Researcher: The target is cysteine dioxygenase type I from Actinomycetes.

Target sequence: MSLNTSLDFVTDTPTAAPPAPAAPLTPSTLRSIVRELAEQPDRWIHHVRLSTEDRWYRRLVAADDHEVWLISWLPGQSTGFHDHGGSRGAFAVALGELEELSLGGPEQGLLIRRLQAGTARAFGPEYVHDVRNTASGPAVTLHAYSPPLDSMAHYDLRAGGLVRTSEEGPEQW

Starting minibinder: MKITFVYKSENLKIIMSITFKEKEIVKGKITVFKDGKKEEEKIINSKDKKMNEEDFLSLLFIEFLKMLFKMKKKKKIKKIIQ

Here is the predicted structure of the unmutated complex.
């Protein structure tokens, strides 16, 4: 028996259906990707730059089901609170030390994690955090997202919680 | 004026310094100390590179990273052989 029973329903000139999107990678898989890349500096060192105005960032990998960004951080640079547009994510600290702020449940409030070189964090599609370089020297991180980032909303932390203030997309990156 | 970043781990110290004159970068220097002894040093003069300040800072940082990970690779191989 043939399994080729596809139907092209067209009211006009038919166009091929777009291929199904690649299944997203798990946060655990993304964490393994960035941890491994952080252990292979020959693959990214030559791309690294420093920017005095804001963090420097560059897409290192662009695949159908994920992307990887390389980011550098001078002291005092931060992301602000942001989400990932529904993408799952992970990041690894390749050099330096960073602080990650997130909100816990109503009873826990603001959570602060200090992340040393060699550590990696993974997170789900609704995660909101602020990553900061509060140390005295530069930092370098690798960030993976699946699906690739489509948007990023920014938030202010106010007395009543996080307030969405803006949104950006790939055209800004 | 001089700004210094220091990396330390066990018996390894790597110092990246940036020298300014009249608020402009004049040179960058990377010095590696192993067991308290100077092992390697690289100097990059800003005038020799004909690049803006931010590009020079980035170049110096790349050289710092190269030296750091070279020394980490050597340390890992030594541990395995012993």
């Amino acid at each position: 028996m043939s399994l080729n029973t596809s139907l092209d329903f067209v009211t006009d000139t038919p166009t091929a259906a777009p291929p199904a999107p690649a299944a997203p990678l798990t946060p655990s898989t993304l964490r393994s990707i960035v941890r491994e890349l952080a252990e292979q500096p020959d693959r990214w060192i030559h791309h690294v730059r420093l920017s005095t105005e804001d963090r420097w960032y560059r897409r290192l990998v662009a695949a159908d089901d994920h992307e990887v960004w390389l980011i550098s951080w001078l002291p005092g640079q931060s992301t602000g609170f942001h989400d990932h547009g529904g993408s799952r994510g992970a990041f690894a600290v390749a050099l330096g030390e960073l602080e990650e702020l997130s909100l816990g449940g109503p009873e826990q409030g603001l959570l602060i994690r200090r992340l040393q070189a060699g550590t990696a964090r993974a997170f789900g599609p609704e995660y909101v955090h602020d990553v900061r370089n509060t140390a005295s020297g530069p930092a370098v991180t690798l960030h993976a997202y699946s699906p690739p980032l489509d948007s990023m909303a920014h938030y202010d932390l106010r007395a009543g919680g996080l307030v969405r203030t803006s949104e950006e997309g790939p055209e800004q990156w | 004026m001089k700004i210094t970043f220091v990396y330390k781990s066990e018996n390894l110290k790597i110092i990246m310094s940036i020298t300014f004159k009249e608020k402009e970068i004049v040179k960058g220097k990377i010095t590696v100390f192993k067991d308290g002894k100077k092992e390697e040093e690289k100097i990059i003069n800003s005038k020799d590179k004909k690049m803006n300040e931010e590009d020079f800072l980035s170049l110096l940082f790349i050289e710092f990273l190269k030296m750091l990970f070279k020394m980490k690779k050597k340390k890992k191989i030594k541990k395995i052989i012993q």

Modeller: All structures and binding effects here are computed predictions, not experimental measurements.

Researcher: The first trial is p.Phe61Tyr/p.Ile62Thr, in the binder's helix. What happens?

Modeller: Predicted binding is much weaker, with no reliable pose. In the starting design, Phe61 sits among the target's Val48, Leu50, Leu95, Pro138 and Val140, while Ile62 rests on its His46. Both swaps add a hydroxyl, which is probably costly to bury against such a greasy surface, though either could be responsible.

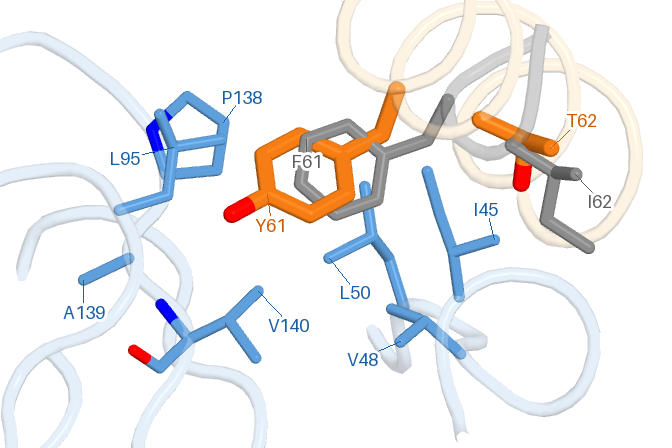
The p.Phe61Tyr/p.Ile62Thr swaps near target Val48, Leu50 and Leu95, with old side chains gray, new ones orange and target residues blue. In every panel, a dashed line is a polar contact in that particular model; the text counts only contacts that most of the models share.

Researcher: What about p.Phe5Trp/p.Ile62Leu, in the first strand and the helix?

Modeller: Predicted affinity is higher, and this pair becomes the baseline. Trp5 keeps phenylalanine's contacts with the target's Gly137 and Pro138 and also reaches its Leu50 and Leu74. Leu62 still meets target His46, although binder Lys66 largely lets go of it. The larger ring plausibly covers more hydrophobic surface, but the leucine may contribute too.

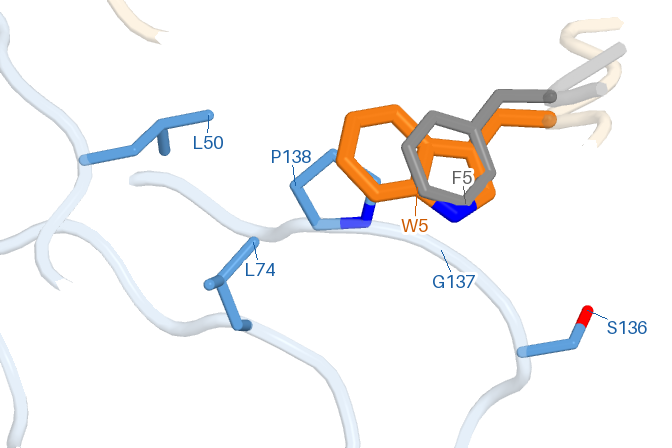
The p.Phe5Trp swap beside target Leu50, Leu74, Gly137 and Pro138.

Researcher: And p.Glu54Lys/p.Leu57Gln, early in the helix?

Modeller: That ranks far below the baseline, and its placement is uncertain. Glu54 normally hydrogen-bonds to the target's Ser51 and Thr52, including the Thr52 backbone, and Leu57 leans on target Leu50. Lysine cannot accept hydrogen bonds as a carboxylate does, and glutamine makes a nonpolar contact polar. Both may matter.

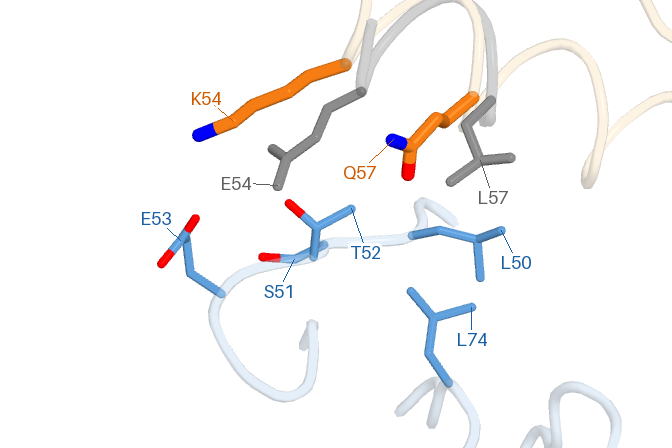
The p.Glu54Lys/p.Leu57Gln variant laid onto the earlier design's pose, near target Leu50, Ser51 and Thr52.

Researcher: How does p.Ser58Val/p.Lys66Ser fare, also in the helix?

Modeller: Predicted affinity is much lower, and no convincing complex emerges. The baseline's Ser58 lies against target Arg49 and hydrogen-bonds to the backbone of target Leu50, which a valine side chain cannot do. Lys66 only grazes the target's Ile45 and His46, so position 58 is the likelier cause, though it isn't isolated.

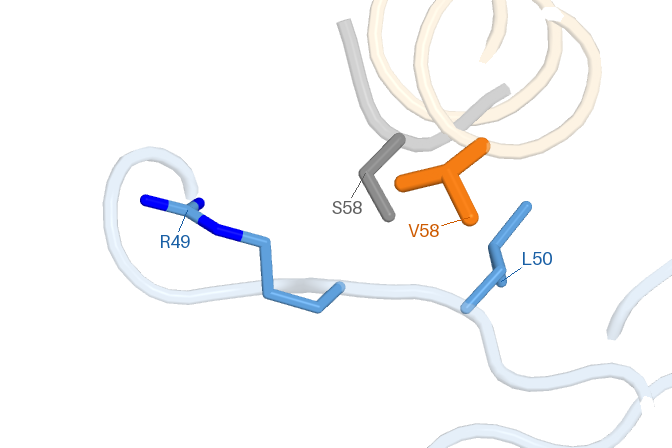
The p.Ser58Val swap beside target Arg49 and Leu50.

Researcher: What comes of p.Leu57Val/p.Phe69Gln, toward opposite ends of the helix?

Modeller: Binding is predicted to be far weaker, without a dependable pose. Phe69 covers the target's Pro41, Trp44 and Ile45, and glutamine offers them no comparable nonpolar face. Valine is also shorter than Leu57 and may fall short of target Leu50.

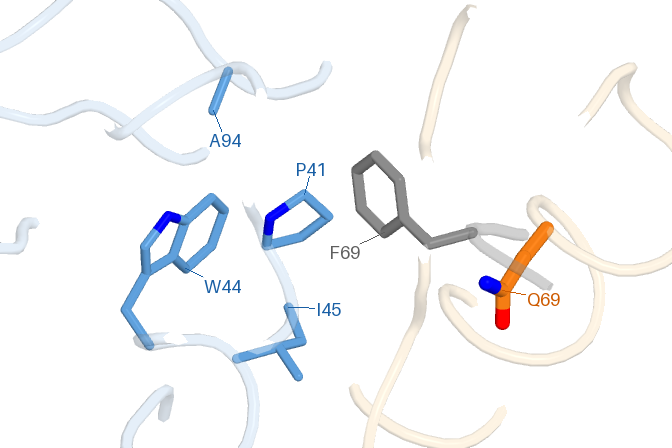
The p.Phe69Gln swap near target Pro41, Trp44 and Ile45.

Researcher: Suppose the pair is p.Leu65Val/p.Phe69Gln?

Modeller: It ranks much lower. Val65 keeps target Ile45 but loses the Val48 contact that leucine makes, and Gln69 merely brushes the target's Pro41, Asp42 and Ile45. Binder Phe61 picks up Ile45, but Trp5 loses target Leu74, Tyr7 loses target Leu95, and Glu54 loses its hydrogen bond to target Ser51. Thinner packing here seems to unsettle the wider interface.

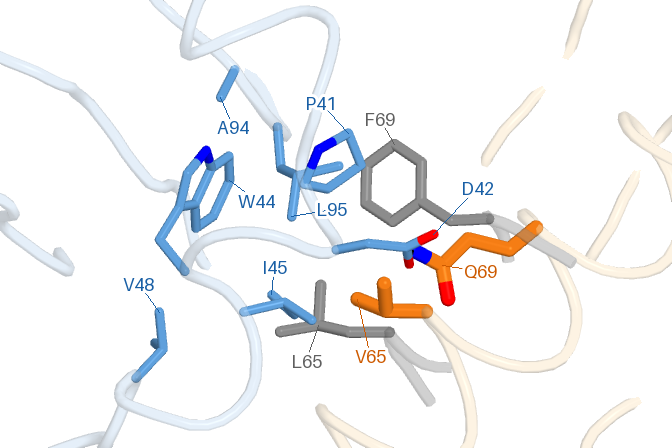
The p.Leu65Val/p.Phe69Gln swaps near target Pro41, Trp44, Ile45 and Val48.

Researcher: Next is p.Glu54Arg/p.Leu57Met.

Modeller: Modelled affinity is far lower, and the pose can't be trusted. Methionine stays hydrophobic, so it might still suit target Leu50. Arginine, like lysine, replaces the acceptor facing the target's Ser51 and Thr52 with a positive donor. That points toward Glu54, although position 57 changes both times.

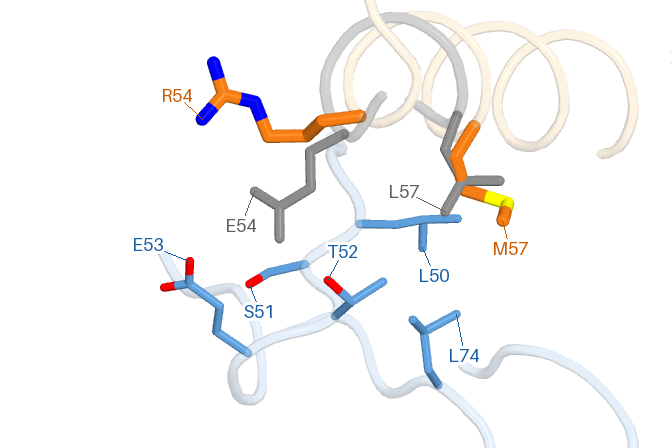
The p.Glu54Arg/p.Leu57Met swaps near target Leu50, Ser51 and Thr52.

Researcher: What does p.Tyr7Met/p.Ser58Thr do, in the first strand and the helix?

Modeller: Predicted binding is much weaker. Thr58 preserves serine's contact with target Arg49 and its bond to the Leu50 backbone. Met7, however, hardly reaches target Leu95, where tyrosine packs, and binder Leu62 loses target His46. The missing ring may be the cost, or threonine's extra methyl may nudge the helix.

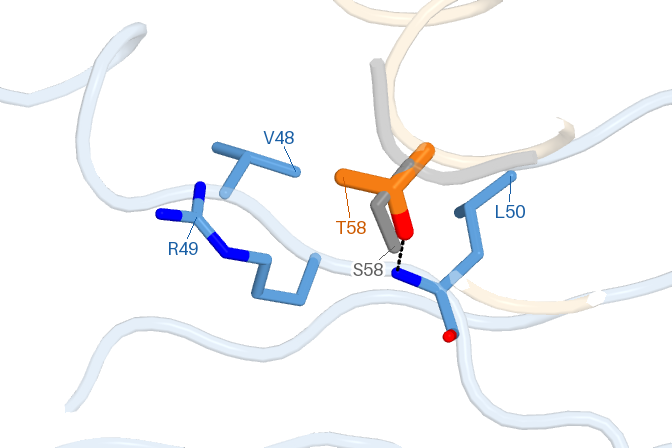
The p.Ser58Thr swap beside target Val48, Arg49 and Leu50.

Researcher: And p.Phe20Tyr/p.Glu40Lys, in the second and fourth strands?

Modeller: This ranks higher and is carried forward as the baseline. One swap adds a hydroxyl and the other reverses a charge, but neither position holds a steady target contact before or after. The contacts don't explain the gain.

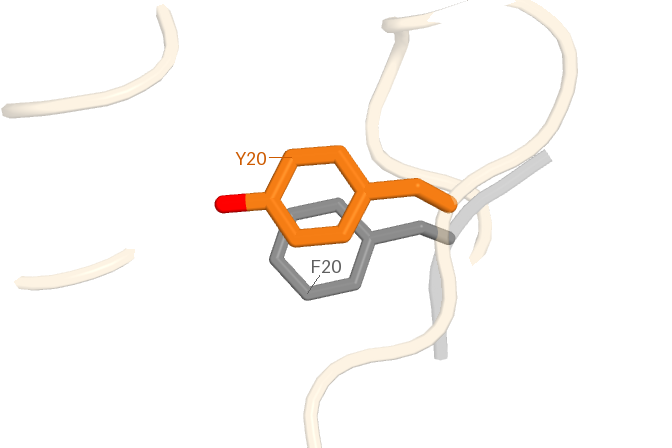
The p.Phe20Tyr swap, with no target residue close enough to draw.

Researcher: How about p.Ile3Tyr/p.Thr31Glu, in the first and third strands?

Modeller: Predicted affinity is lower. Neither the old nor the new residues touch the target consistently. Isoleucine and threonine both favor strands, so replacing them may unsettle the binder's sheet, but that is conjecture.

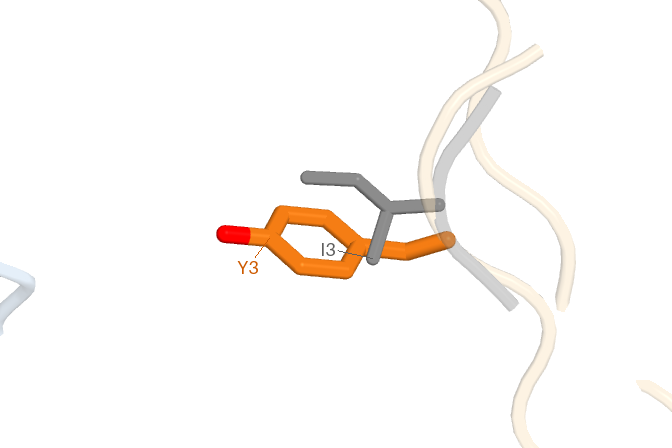
The p.Ile3Tyr swap, with no target residue close enough to draw.

Researcher: Back in the helix, what about p.Leu65Phe/p.Phe69Tyr?

Modeller: The design ranks far lower. In this baseline, Leu65 touches the target's Ile45, Val48 and Leu95, whereas Phe65 meets Pro41 and Ile45. Tyr69 retains target Pro41 but loses Trp44 and Ile45, and binder Leu62 comes off target His46. Together, the bulkier residues appear to fit this surface less closely.

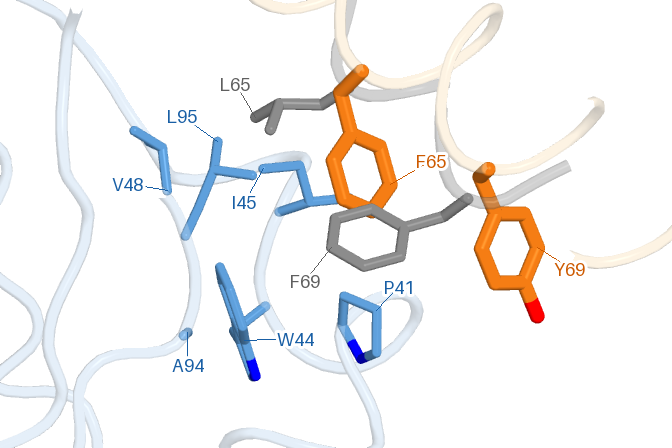
The p.Leu65Phe/p.Phe69Tyr swaps near target Pro41, Trp44, Ile45, Val48 and Leu95.

Researcher: What happens with p.Thr4Ile/p.Phe69Trp?

Modeller: Predicted affinity is about the same, so the baseline stays. In the first strand, Ile4 skims target Ser136 just as threonine does. Trp69 keeps target Pro41 and gives up Trp44 and Ile45, but packs against and hydrogen-bonds to target Asp42. That new contact may offset the lost ones.

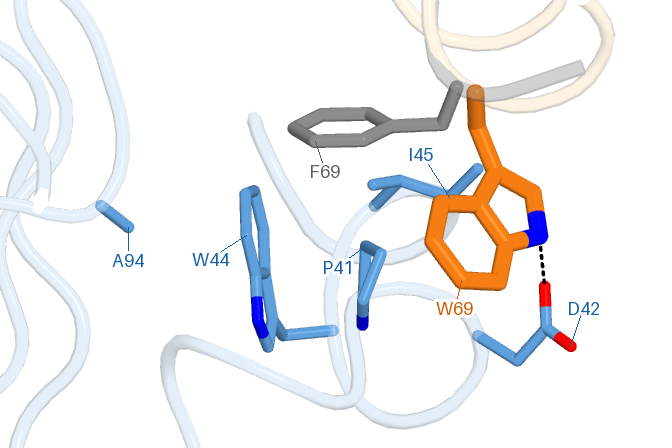
The p.Phe69Trp swap near target Pro41, Asp42, Trp44 and Ile45.

Researcher: And p.Trp5Phe/p.Leu57Phe?

Modeller: Binding is modelled as much weaker. Phe5 retains the target's Gly137 and Pro138 but loses Leu50, Leu74 and Pro75. Phe57 packs against target Leu50 and Leu74, whereas leucine in this baseline only grazes Leu50 and Thr52. Reaching that patch from the helix apparently doesn't substitute for tryptophan, though Phe57 could carry its own penalty.

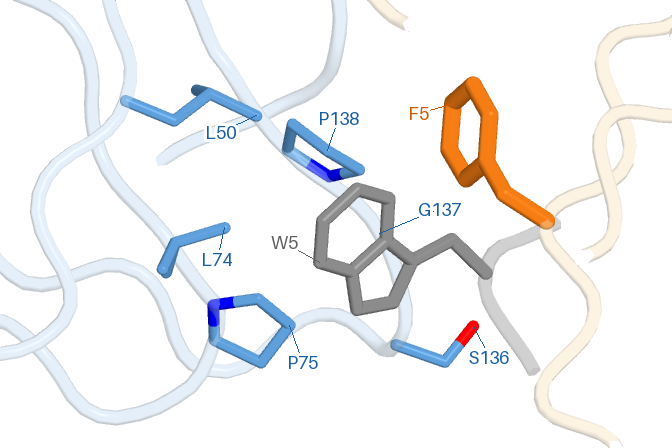
The p.Trp5Phe swap near target Leu50, Leu74, Pro75, Gly137 and Pro138.

Researcher: What is predicted for p.Ser58Asp/p.Phe69Gln?

Modeller: Much lower affinity, with no well-defined pose. Aspartate might seem suited to target Arg49, but it lacks the hydroxyl that bonds to the target's Leu50 backbone. Gln69 again removes the ring from the target's Pro41, Trp44 and Ile45, so aspartate can't be judged separately.

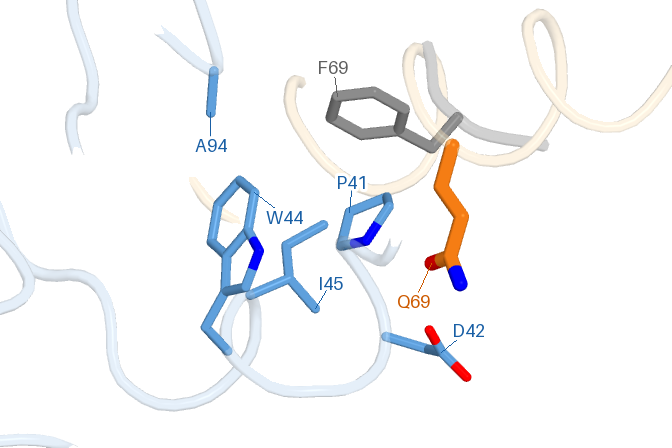
The p.Phe69Gln swap near target Pro41, Asp42, Trp44 and Ile45.

Researcher: How does p.Thr4Ile/p.Ile25Asn compare?

Modeller: It ranks lower. Ile4 lacks threonine's faint contact with target Ser136, and position 25, in the third strand, has no steady target contact either way. Since Ile4 also appears in a neutral pair, Asn25 may be weakening the fold, but the contacts don't settle it.

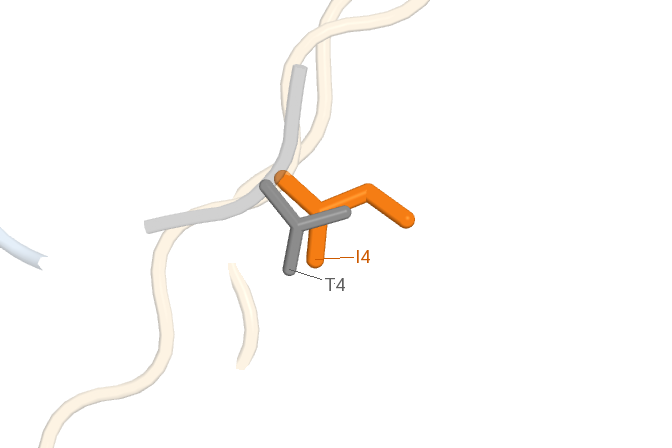
The p.Thr4Ile swap, with no target residue close enough to draw.

Researcher: Which design is best overall?

Modeller: The one carrying p.Phe5Trp/p.Phe20Tyr/p.Glu40Lys/p.Ile62Leu. It ranks far above the start, with a confidently predicted interface.

Final sequence: MKITWVYKSENLKIIMSITYKEKEIVKGKITVFKDGKKEKEKIINSKDKKMNEEDFLSLLFLEFLKMLFKMKKKKKIKKIIQ

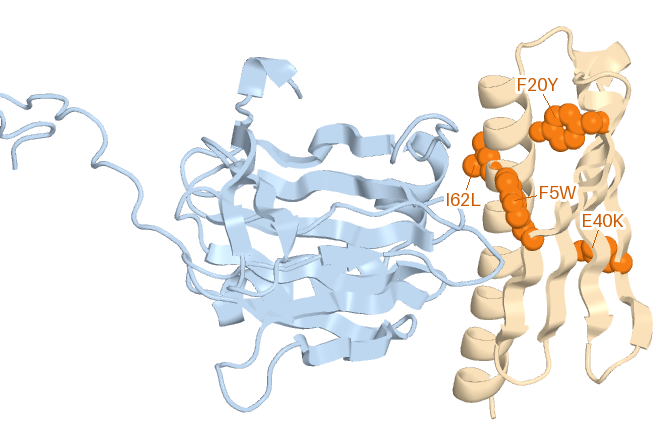
The whole final complex, with the target pale blue, the binder pale orange and side chains that differ from the start as orange spheres.

Researcher: So what does this target want from a binder?

Modeller: The predictions favor a hydrophobic face with polar anchors at its edges. On the binder's first strand, Trp5 spans the target's Leu50, Leu74, Pro75, Gly137 and Pro138, Tyr7 meets Leu95, and Val6 bonds backbone to backbone with Ser136. On the helix, Phe61, Phe64 and Leu65 together cover the target patch around Val48 and Leu95, and Leu62 rests on His46. Position 69 suits phenylalanine near target Pro41, with tryptophan apparently tolerated.

The favored anchors are an acceptor, Glu54, for the target's Ser51 and Thr52, and a small hydroxyl, Ser58, for its Leu50 backbone. The binder's Asp55 and Lys73 form salt bridges with target Arg49 and Asp42, respectively.

The predictions argue against positive charge at binder position 54, hydroxyls at 61 and 62, resizing 65, glutamine at 69, losing the ring at 7, and shrinking Trp5. Because every swap comes in a pair, each of these single-position preferences remains an inference.